Interviewer: The site on this YpoC-like domain-containing protein mixes exposed hydrophobic side chains with charges of both signs. How does a 66-residue minibinder cover the greasy parts without stranding the polar ones?

The target sequence is MLKIPESMRHPLFFGNEEQLKEGDADVPFLEELLFYNGMGSSPHPQQKQGIEAKFMKWEAASSVIRSFFSERNRKEARNPMIFQLSCFLQALMWCNGQPAGNLLGWKEEIQSLDIKPVNVIERLEMICSEPDHYHSYIQLNELFQELQKKVAAIKHNG

The starting binder is SKILKKLKELLKQPPNANGLKEYYEFYKKHSDDDDDDDDDPEVYKALDKFFSKQRKYNDKIFELEQ

The predicted pose of the binder on its target:
Amino acid sequence: MLKIPESMRHPLFFGNEEQLKEGDADVPFLEELLFYNGMGSSPHPQQKQGIEAKFMKWEAASSVIRSFFSERNRKEARNPMIFQLSCFLQALMWCNGQPAGNLLGWKEEIQSLDIKPVNVIERLEMICSEPDHYHSYIQLNELFQELQKKVAAIKHNG
Amino acid sequence: SKILKKLKELLKQPPNANGLKEYYEFYKKHSDDDDDDDDDPEVYKALDKFFSKQRKYNDKIFELEQ
Repeated sequence: MLKIPESMRHPLFFGNEEQLKEGDADVPFLEELLFYNGMGSSPHPQQKQGIEAKFMKWEAASSVIRSFFSERNRKEARNPMIFQLSCFLQALMWCNGQPAGNLLGWKEEIQSLDIKPVNVIERLEMICSEPDHYHSYIQLNELFQELQKKVAAIKHNG
Repeated sequence: SKILKKLKELLKQPPNANGLKEYYEFYKKHSDDDDDDDDDPEVYKALDKFFSKQRKYNDKIFELEQ
């Protein structure tokens, strides 16, 4: 059982839960939850490998999610989209040296970031309101591509 | 449909910083109509084209900032 910190109790990702029950496949923000429960290291100092893993998760899932929309199955697309949105938020915060630990204040947190897609807050708001719509799938894909490009530009200079 | 007509109108314009906002504001205003536009294959095609043009614009902006 993982306790959800108050700052992370966003209804889109966790509903009304204050702790997670055992053993579901995909836990949003797992690395932050483990860290805040004393079970792991802070996720943001280990950025390179962790960020790449989030991009790989999207690439692995994107065609399956698109197929749900092609089959007019928005219901099956919803949870995978919400999970992938959590992965995007983690990659976004981690590449700016921060954990994804303040989900209730996410707009303010993102507004201060140096590395972010153009108009990212408005684009994320649209996904959060309608994660089971095809245009949110396209938008999330665009956000992943833009962030991946920005992250690659930083590491080339290193 | 109204959504498809709007997307076709937006596709006639060069991509710019306001195009996506204009689409979403139009969508929010008309999404409660009794209309299945979200699942229409022609709407999907228009969305793919619209977002692809916007991405190419954003990529060019990013390249210029290097």

Designer: It lays its second and third helices across the site, with an acidic loop between them. All structures and outcomes here are computed, and none is measured.

Interviewer: Which way does L20Y move binding?

Designer: Upward: predicted binding improves. The binder's Leu20, in helix 2, only grazes the target's Arg123 and Gln139. Tyr20 rests against Arg123, plausibly because a flat ring suits arginine's long side chain, and the backbone of binder Ala17 gains a hydrogen bond to target Asn119. This becomes the parent sequence.

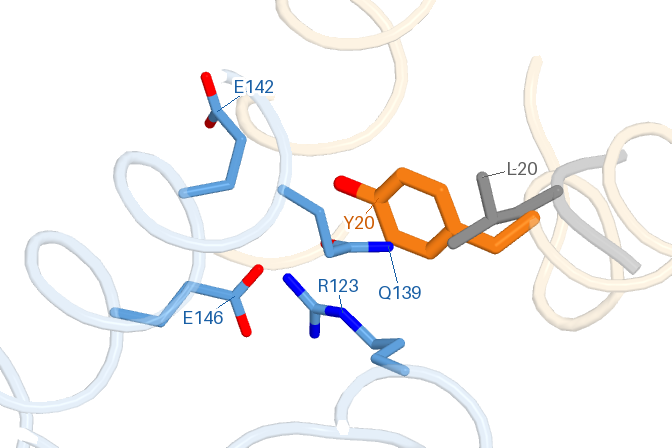
L20Y near Arg123, Gln139, Glu142 and Glu146, with the old side chain gray, the new one orange and target residues blue. Dashes in these pictures mark polar contacts in a single prediction; the text goes by what most predictions agree on, which may be fewer bonds.

Interviewer: Can I order Y24L+F62P without worrying about losing binding?

Designer: No, predicted binding drops sharply. In helix 2, Tyr24 touches the target's Met126 and His135 and hydrogen-bonds to Gln139, whereas leucine touches Glu122 and Met126. In helix 3, proline gives up Phe62's packing on target Lys150 and Ala153. Proline also lacks the amide hydrogen that helices rely on, so I suspect it, though the mutations aren't separated.

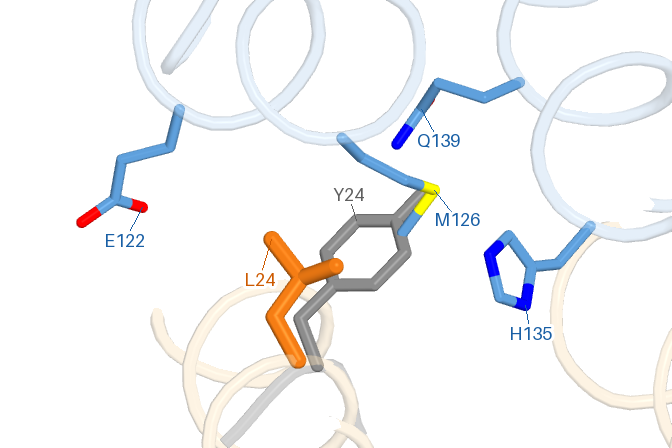
Y24L with target Glu122, Met126, His135 and Gln139.

Interviewer: Could Y24R+Y44N weaken the interaction?

Designer: Unlikely; it should stay similar. Arg24 keeps the contact with target Met126 and hydrogen-bonds to Ser129 instead of Gln139. In helix 3, Asn44 still touches target Tyr134 but loses Tyr44's packing and backbone hydrogen bond with Phe69. Neither tyrosine seems essential, but the parent sequence stays.

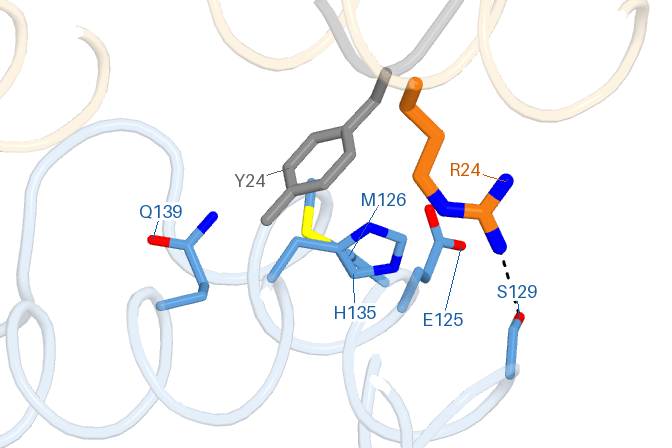
Y24R with target Glu125, Met126, Ser129, His135 and Gln139.

Interviewer: In which direction does Y24L+Y44M take binding?

Designer: Neither, by prediction. Leu24 lies against the target's Glu122, Arg123 and Met126, while Met44 preserves the packing on Phe69 and Tyr134 without tyrosine's hydrogen bond. Nothing is carried forward, but leucine's being tolerated here points to F62P as the cause of the earlier drop.

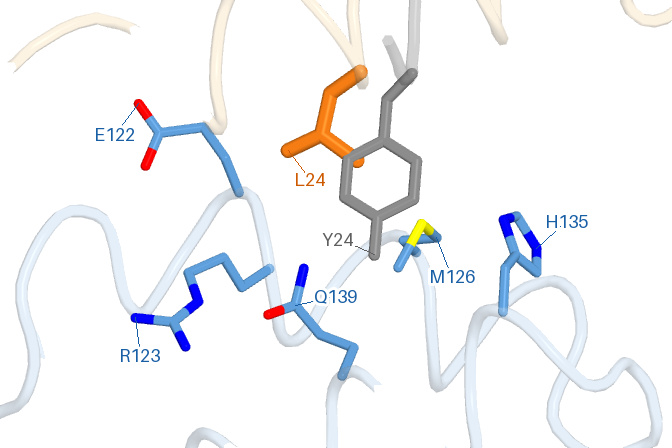
Y24L with target Glu122, Arg123, Met126, His135 and Gln139.

Interviewer: Is Y20N safe to order?

Designer: No, binding likely drops. Asn20 still touches target Arg123 and adds a hydrogen bond to Gln139, but binder Tyr24 loses its own bond to that glutamine. My inference is that a small amide cannot replace tyrosine's broad surface, and the hydrogen bond merely changes hands.

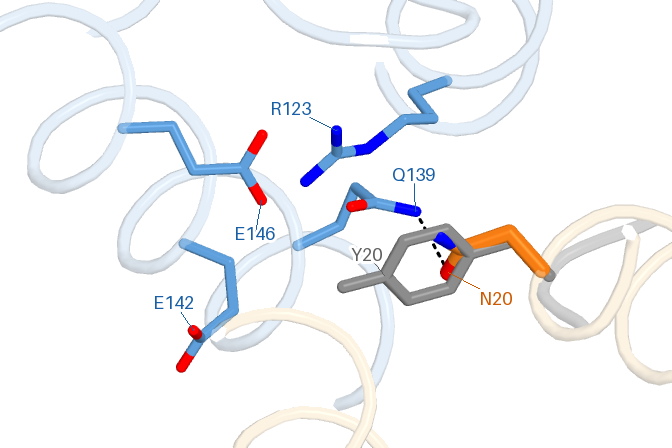
Y20N with target Arg123, Gln139, Glu142 and Glu146.

Interviewer: Might D37E+D48I loosen the complex?

Designer: Yes, the prediction is weaker binding. In the loop, Glu37 fails to keep Asp37's salt bridge to target Arg72. In helix 3, Ile48 still lies on target Tyr134, but it can form neither Asp48's hydrogen bond to that residue nor its salt bridge to Arg66. Either mutation could be responsible.

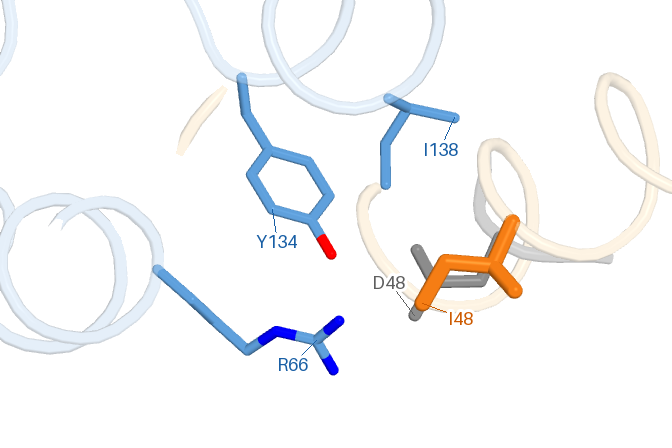
D48I with target Arg66, Tyr134 and Ile138.

Interviewer: Does Y44F send binding up or down?

Designer: No change is predicted. Removing the hydroxyl removes the hydrogen bond to the target's Phe69 backbone, while the ring stays against Phe69 and Tyr134. That bond appears dispensable, perhaps because water serves equally well. The parent sequence keeps Tyr44.

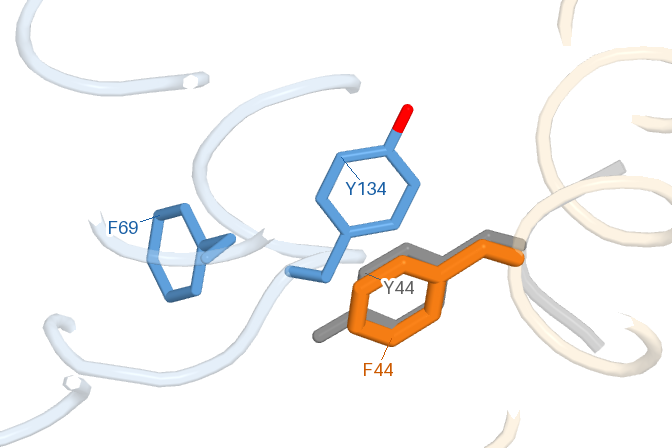
Y44F with target Phe69 and Tyr134.

Interviewer: Can I order L47P+R55Y and expect to keep binding?

Designer: No, predicted binding falls steeply. In the parent sequence, Leu47 sits on the target's Tyr134 and His135, and Arg55 lies along Glu142 and Gln145, forming a salt bridge with the glutamate. The variant yields no reliable bound arrangement, so I can't describe new contacts. Proline may disrupt helix 3, and tyrosine lacks arginine's charge; both could contribute.

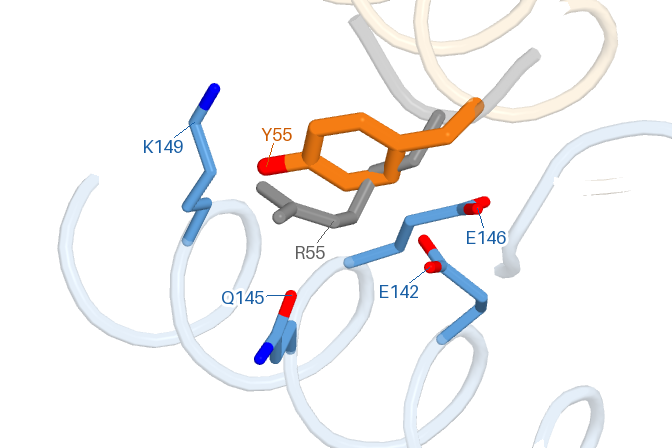
R55Y with target Glu142, Gln145, Glu146 and Lys149.

Interviewer: Could Y23L+F51P weaken the interaction?

Designer: Yes, it likely weakens it greatly. Tyr23, in helix 2, packs against and hydrogen-bonds to target His135, whereas leucine finds no lasting partner. Pro51 retains Phe51's contacts with target Ile138 and Glu142 but loses Gln139. Losing aromatic surface and putting proline mid-helix are both plausible causes.

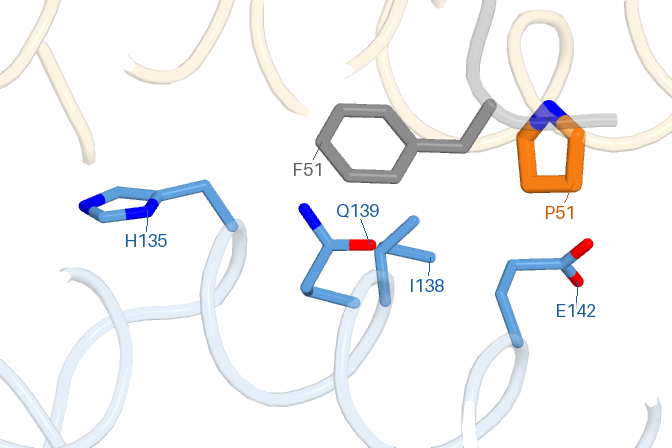
F51P with target His135, Ile138, Gln139 and Glu142.

Interviewer: Which way does D37E alone shift binding?

Designer: Predicted binding stays about level, and the parent sequence stands. The salt bridge to target Arg72 disappears again, apparently at little cost. That implicates D48I in the earlier pair, suggesting that the binder's acid beside target Arg66 matters more.

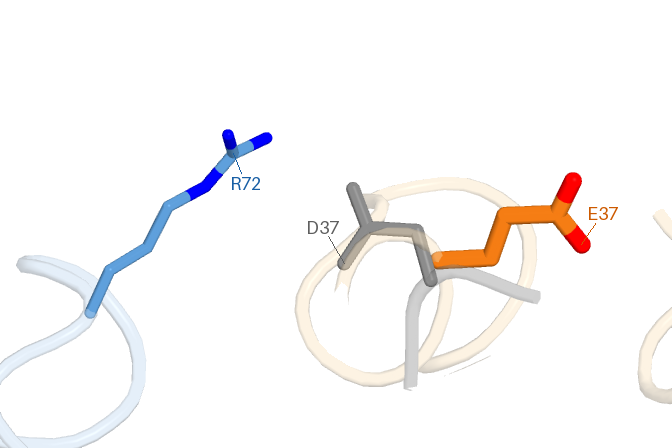
D37E with target Arg72.

Interviewer: Could I order A17T+Y24W without risking binding?

Designer: Yes, binding should improve. Thr17, in a loop, loses Ala17's backbone hydrogen bond and only brushes the target's Val118 and Asn119. Trp24 gives up His135 and Gln139 to spread across Glu122, Glu125, Met126 and Ser129, while binder Lys21 and Tyr23 gain packing on Glu122 and Met126, respectively. The broad indole is a plausible explanation, since leucine and arginine brought no gain in their variants, but it isn't isolated. Both mutations join the parent sequence.

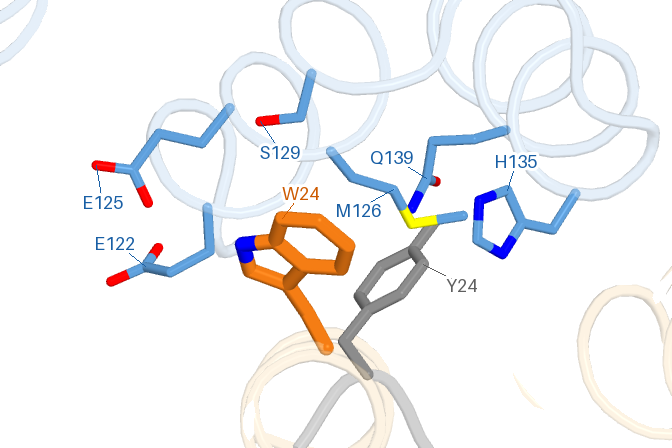
Y24W with target Glu122, Glu125, Met126, Ser129, His135 and Gln139.

Interviewer: Is there a chance Y20W+R55M weakens things?

Designer: Yes, computed binding is weaker. Trp20 keeps target Arg123 and adds Asn119, though binder Trp24 slips off Glu125. Met55 lies along the target's Glu142, Gln145 and Glu146, but cannot make arginine's salt bridge. A neutral chain may suit that acidic patch poorly, or the larger ring may unsettle helix 2.

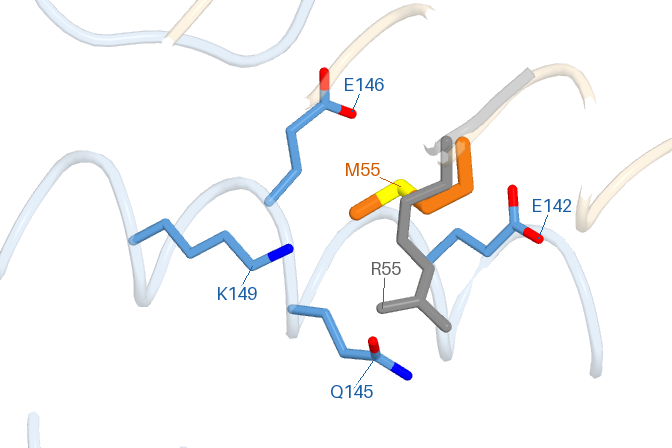
R55M with target Glu142, Gln145, Glu146 and Lys149.

Interviewer: What direction does L47T+D48E give?

Designer: No real movement is predicted, so neither is kept. Thr47 touches target His135 as leucine does. Glu48 preserves the salt bridge to Arg66 and the hydrogen bond to Tyr134, and also reaches Ile138. Set beside isoleucine, this suggests that the carboxylate matters more than the chain length.

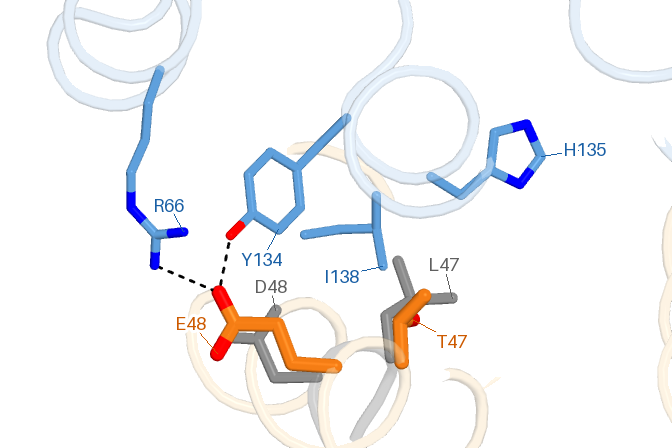
D48E and L47T with target Arg66, Tyr134, His135 and Ile138.

Interviewer: Can I order P41E+Y44R without worrying?

Designer: Yes, binding should strengthen. Early in helix 3, Pro41 scarcely reaches target Arg72, while Glu41 forms a salt bridge with it. Arg44 retains tyrosine's packing on Phe69, Arg72 and Tyr134 and its hydrogen bond to the Phe69 backbone, though it brings a positive charge near Arg72. The glutamate may offset that repulsion, but I can't divide the credit. Both enter the parent sequence.

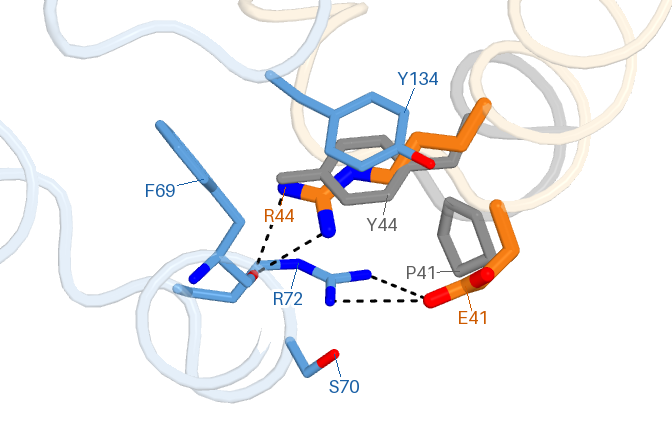
Y44R and P41E with target Phe69, Ser70, Arg72 and Tyr134.

Interviewer: Could Y20H+F51Y weaken the interaction?

Designer: Yes, it likely does. His20 keeps target Arg123 but loses the contact Tyr20 now makes with Gln139. Tyr51 hydrogen-bonds to Gln139 and reaches Glu142, yet abandons Phe51's contact with Met126. Binder Lys21 and Trp24 also lose Glu122. The new hydrogen bond seemingly can't repay the lost packing, whichever mutation is responsible.

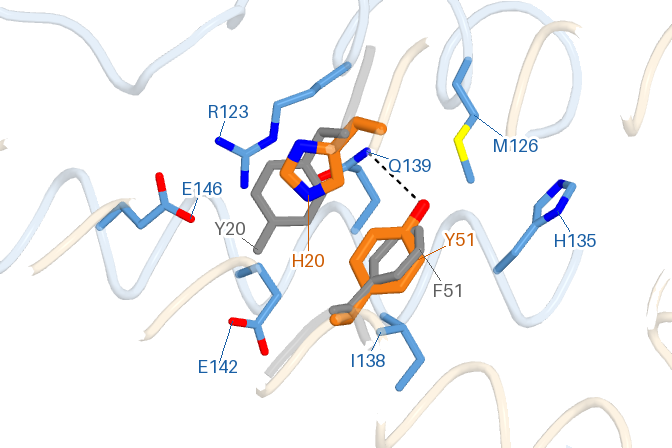
F51Y and Y20H with target Arg123, Met126, His135, Ile138, Gln139, Glu142 and Glu146.

Interviewer: Where does Y27N+D39T move binding?

Designer: Downward, and far, in the prediction. In helix 2, Asn27 keeps Tyr27's hydrogen bond to target Glu130 but loses the ring's packing on Glu130 and His135. In the loop, Thr39 still touches target Arg72 but loses Asp39's backbone hydrogen bond to it and the salt bridge to Arg74. Binder Glu41's bridge to Arg72 goes too. Lost packing and lost charge may both contribute.

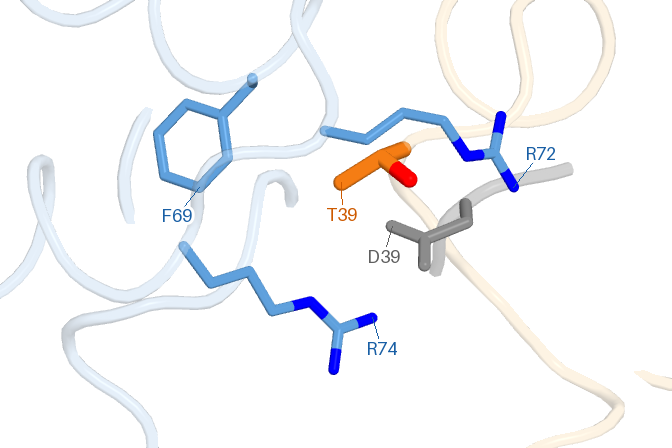
D39T with target Phe69, Arg72 and Arg74.

Interviewer: Which design comes out best overall?

Designer: The one carrying A17T+L20Y+Y24W+P41E+Y44R. It is predicted to bind far better than the starting design, with a confidently modelled interface.

Its sequence is SKILKKLKELLKQPPNTNGYKEYWEFYKKHSDDDDDDDDDEEVRKALDKFFSKQRKYNDKIFELEQ

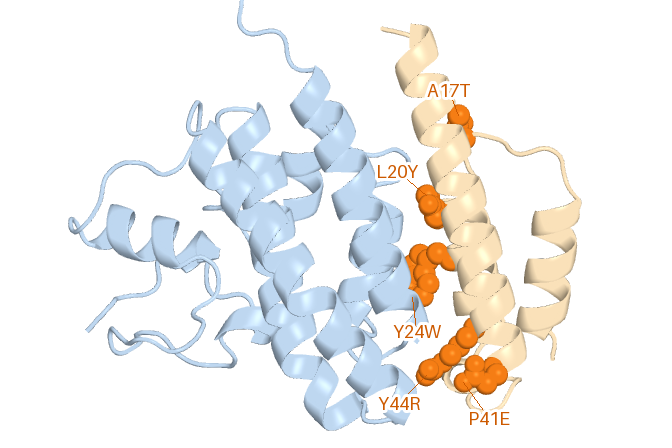
The whole final complex, with the target pale blue, the binder pale orange and side chains that differ from the start as orange spheres.

Interviewer: So what does this target want from a binder?

Designer: The predictions favor broad aromatic side chains on the binder's helix 2: Tyr20 against target Arg123, Trp24 across Met126 and its neighbors, and Tyr23 and Tyr27 at His135. On helix 3, they favor Phe51 over target Met126 and Ile138, and Phe62 by Lys150 and Ala153. Around that packing they favor matched charges: binder Asp39 and Glu41 toward target Arg74 and Arg72, an acid at position 48 toward Arg66, and Arg55 toward Glu142. Binder position 44 tolerates varied side chains, with arginine favored in company with Glu41, and position 37 needn't keep its salt bridge.

They argue against putting proline into the body of helix 3, neutralizing the charges at positions 39, 48 or 55, and giving up aromatic packing for an extra hydrogen bond. Most of this rests on paired mutations; the clearest individual preference is for tyrosine at binder position 20.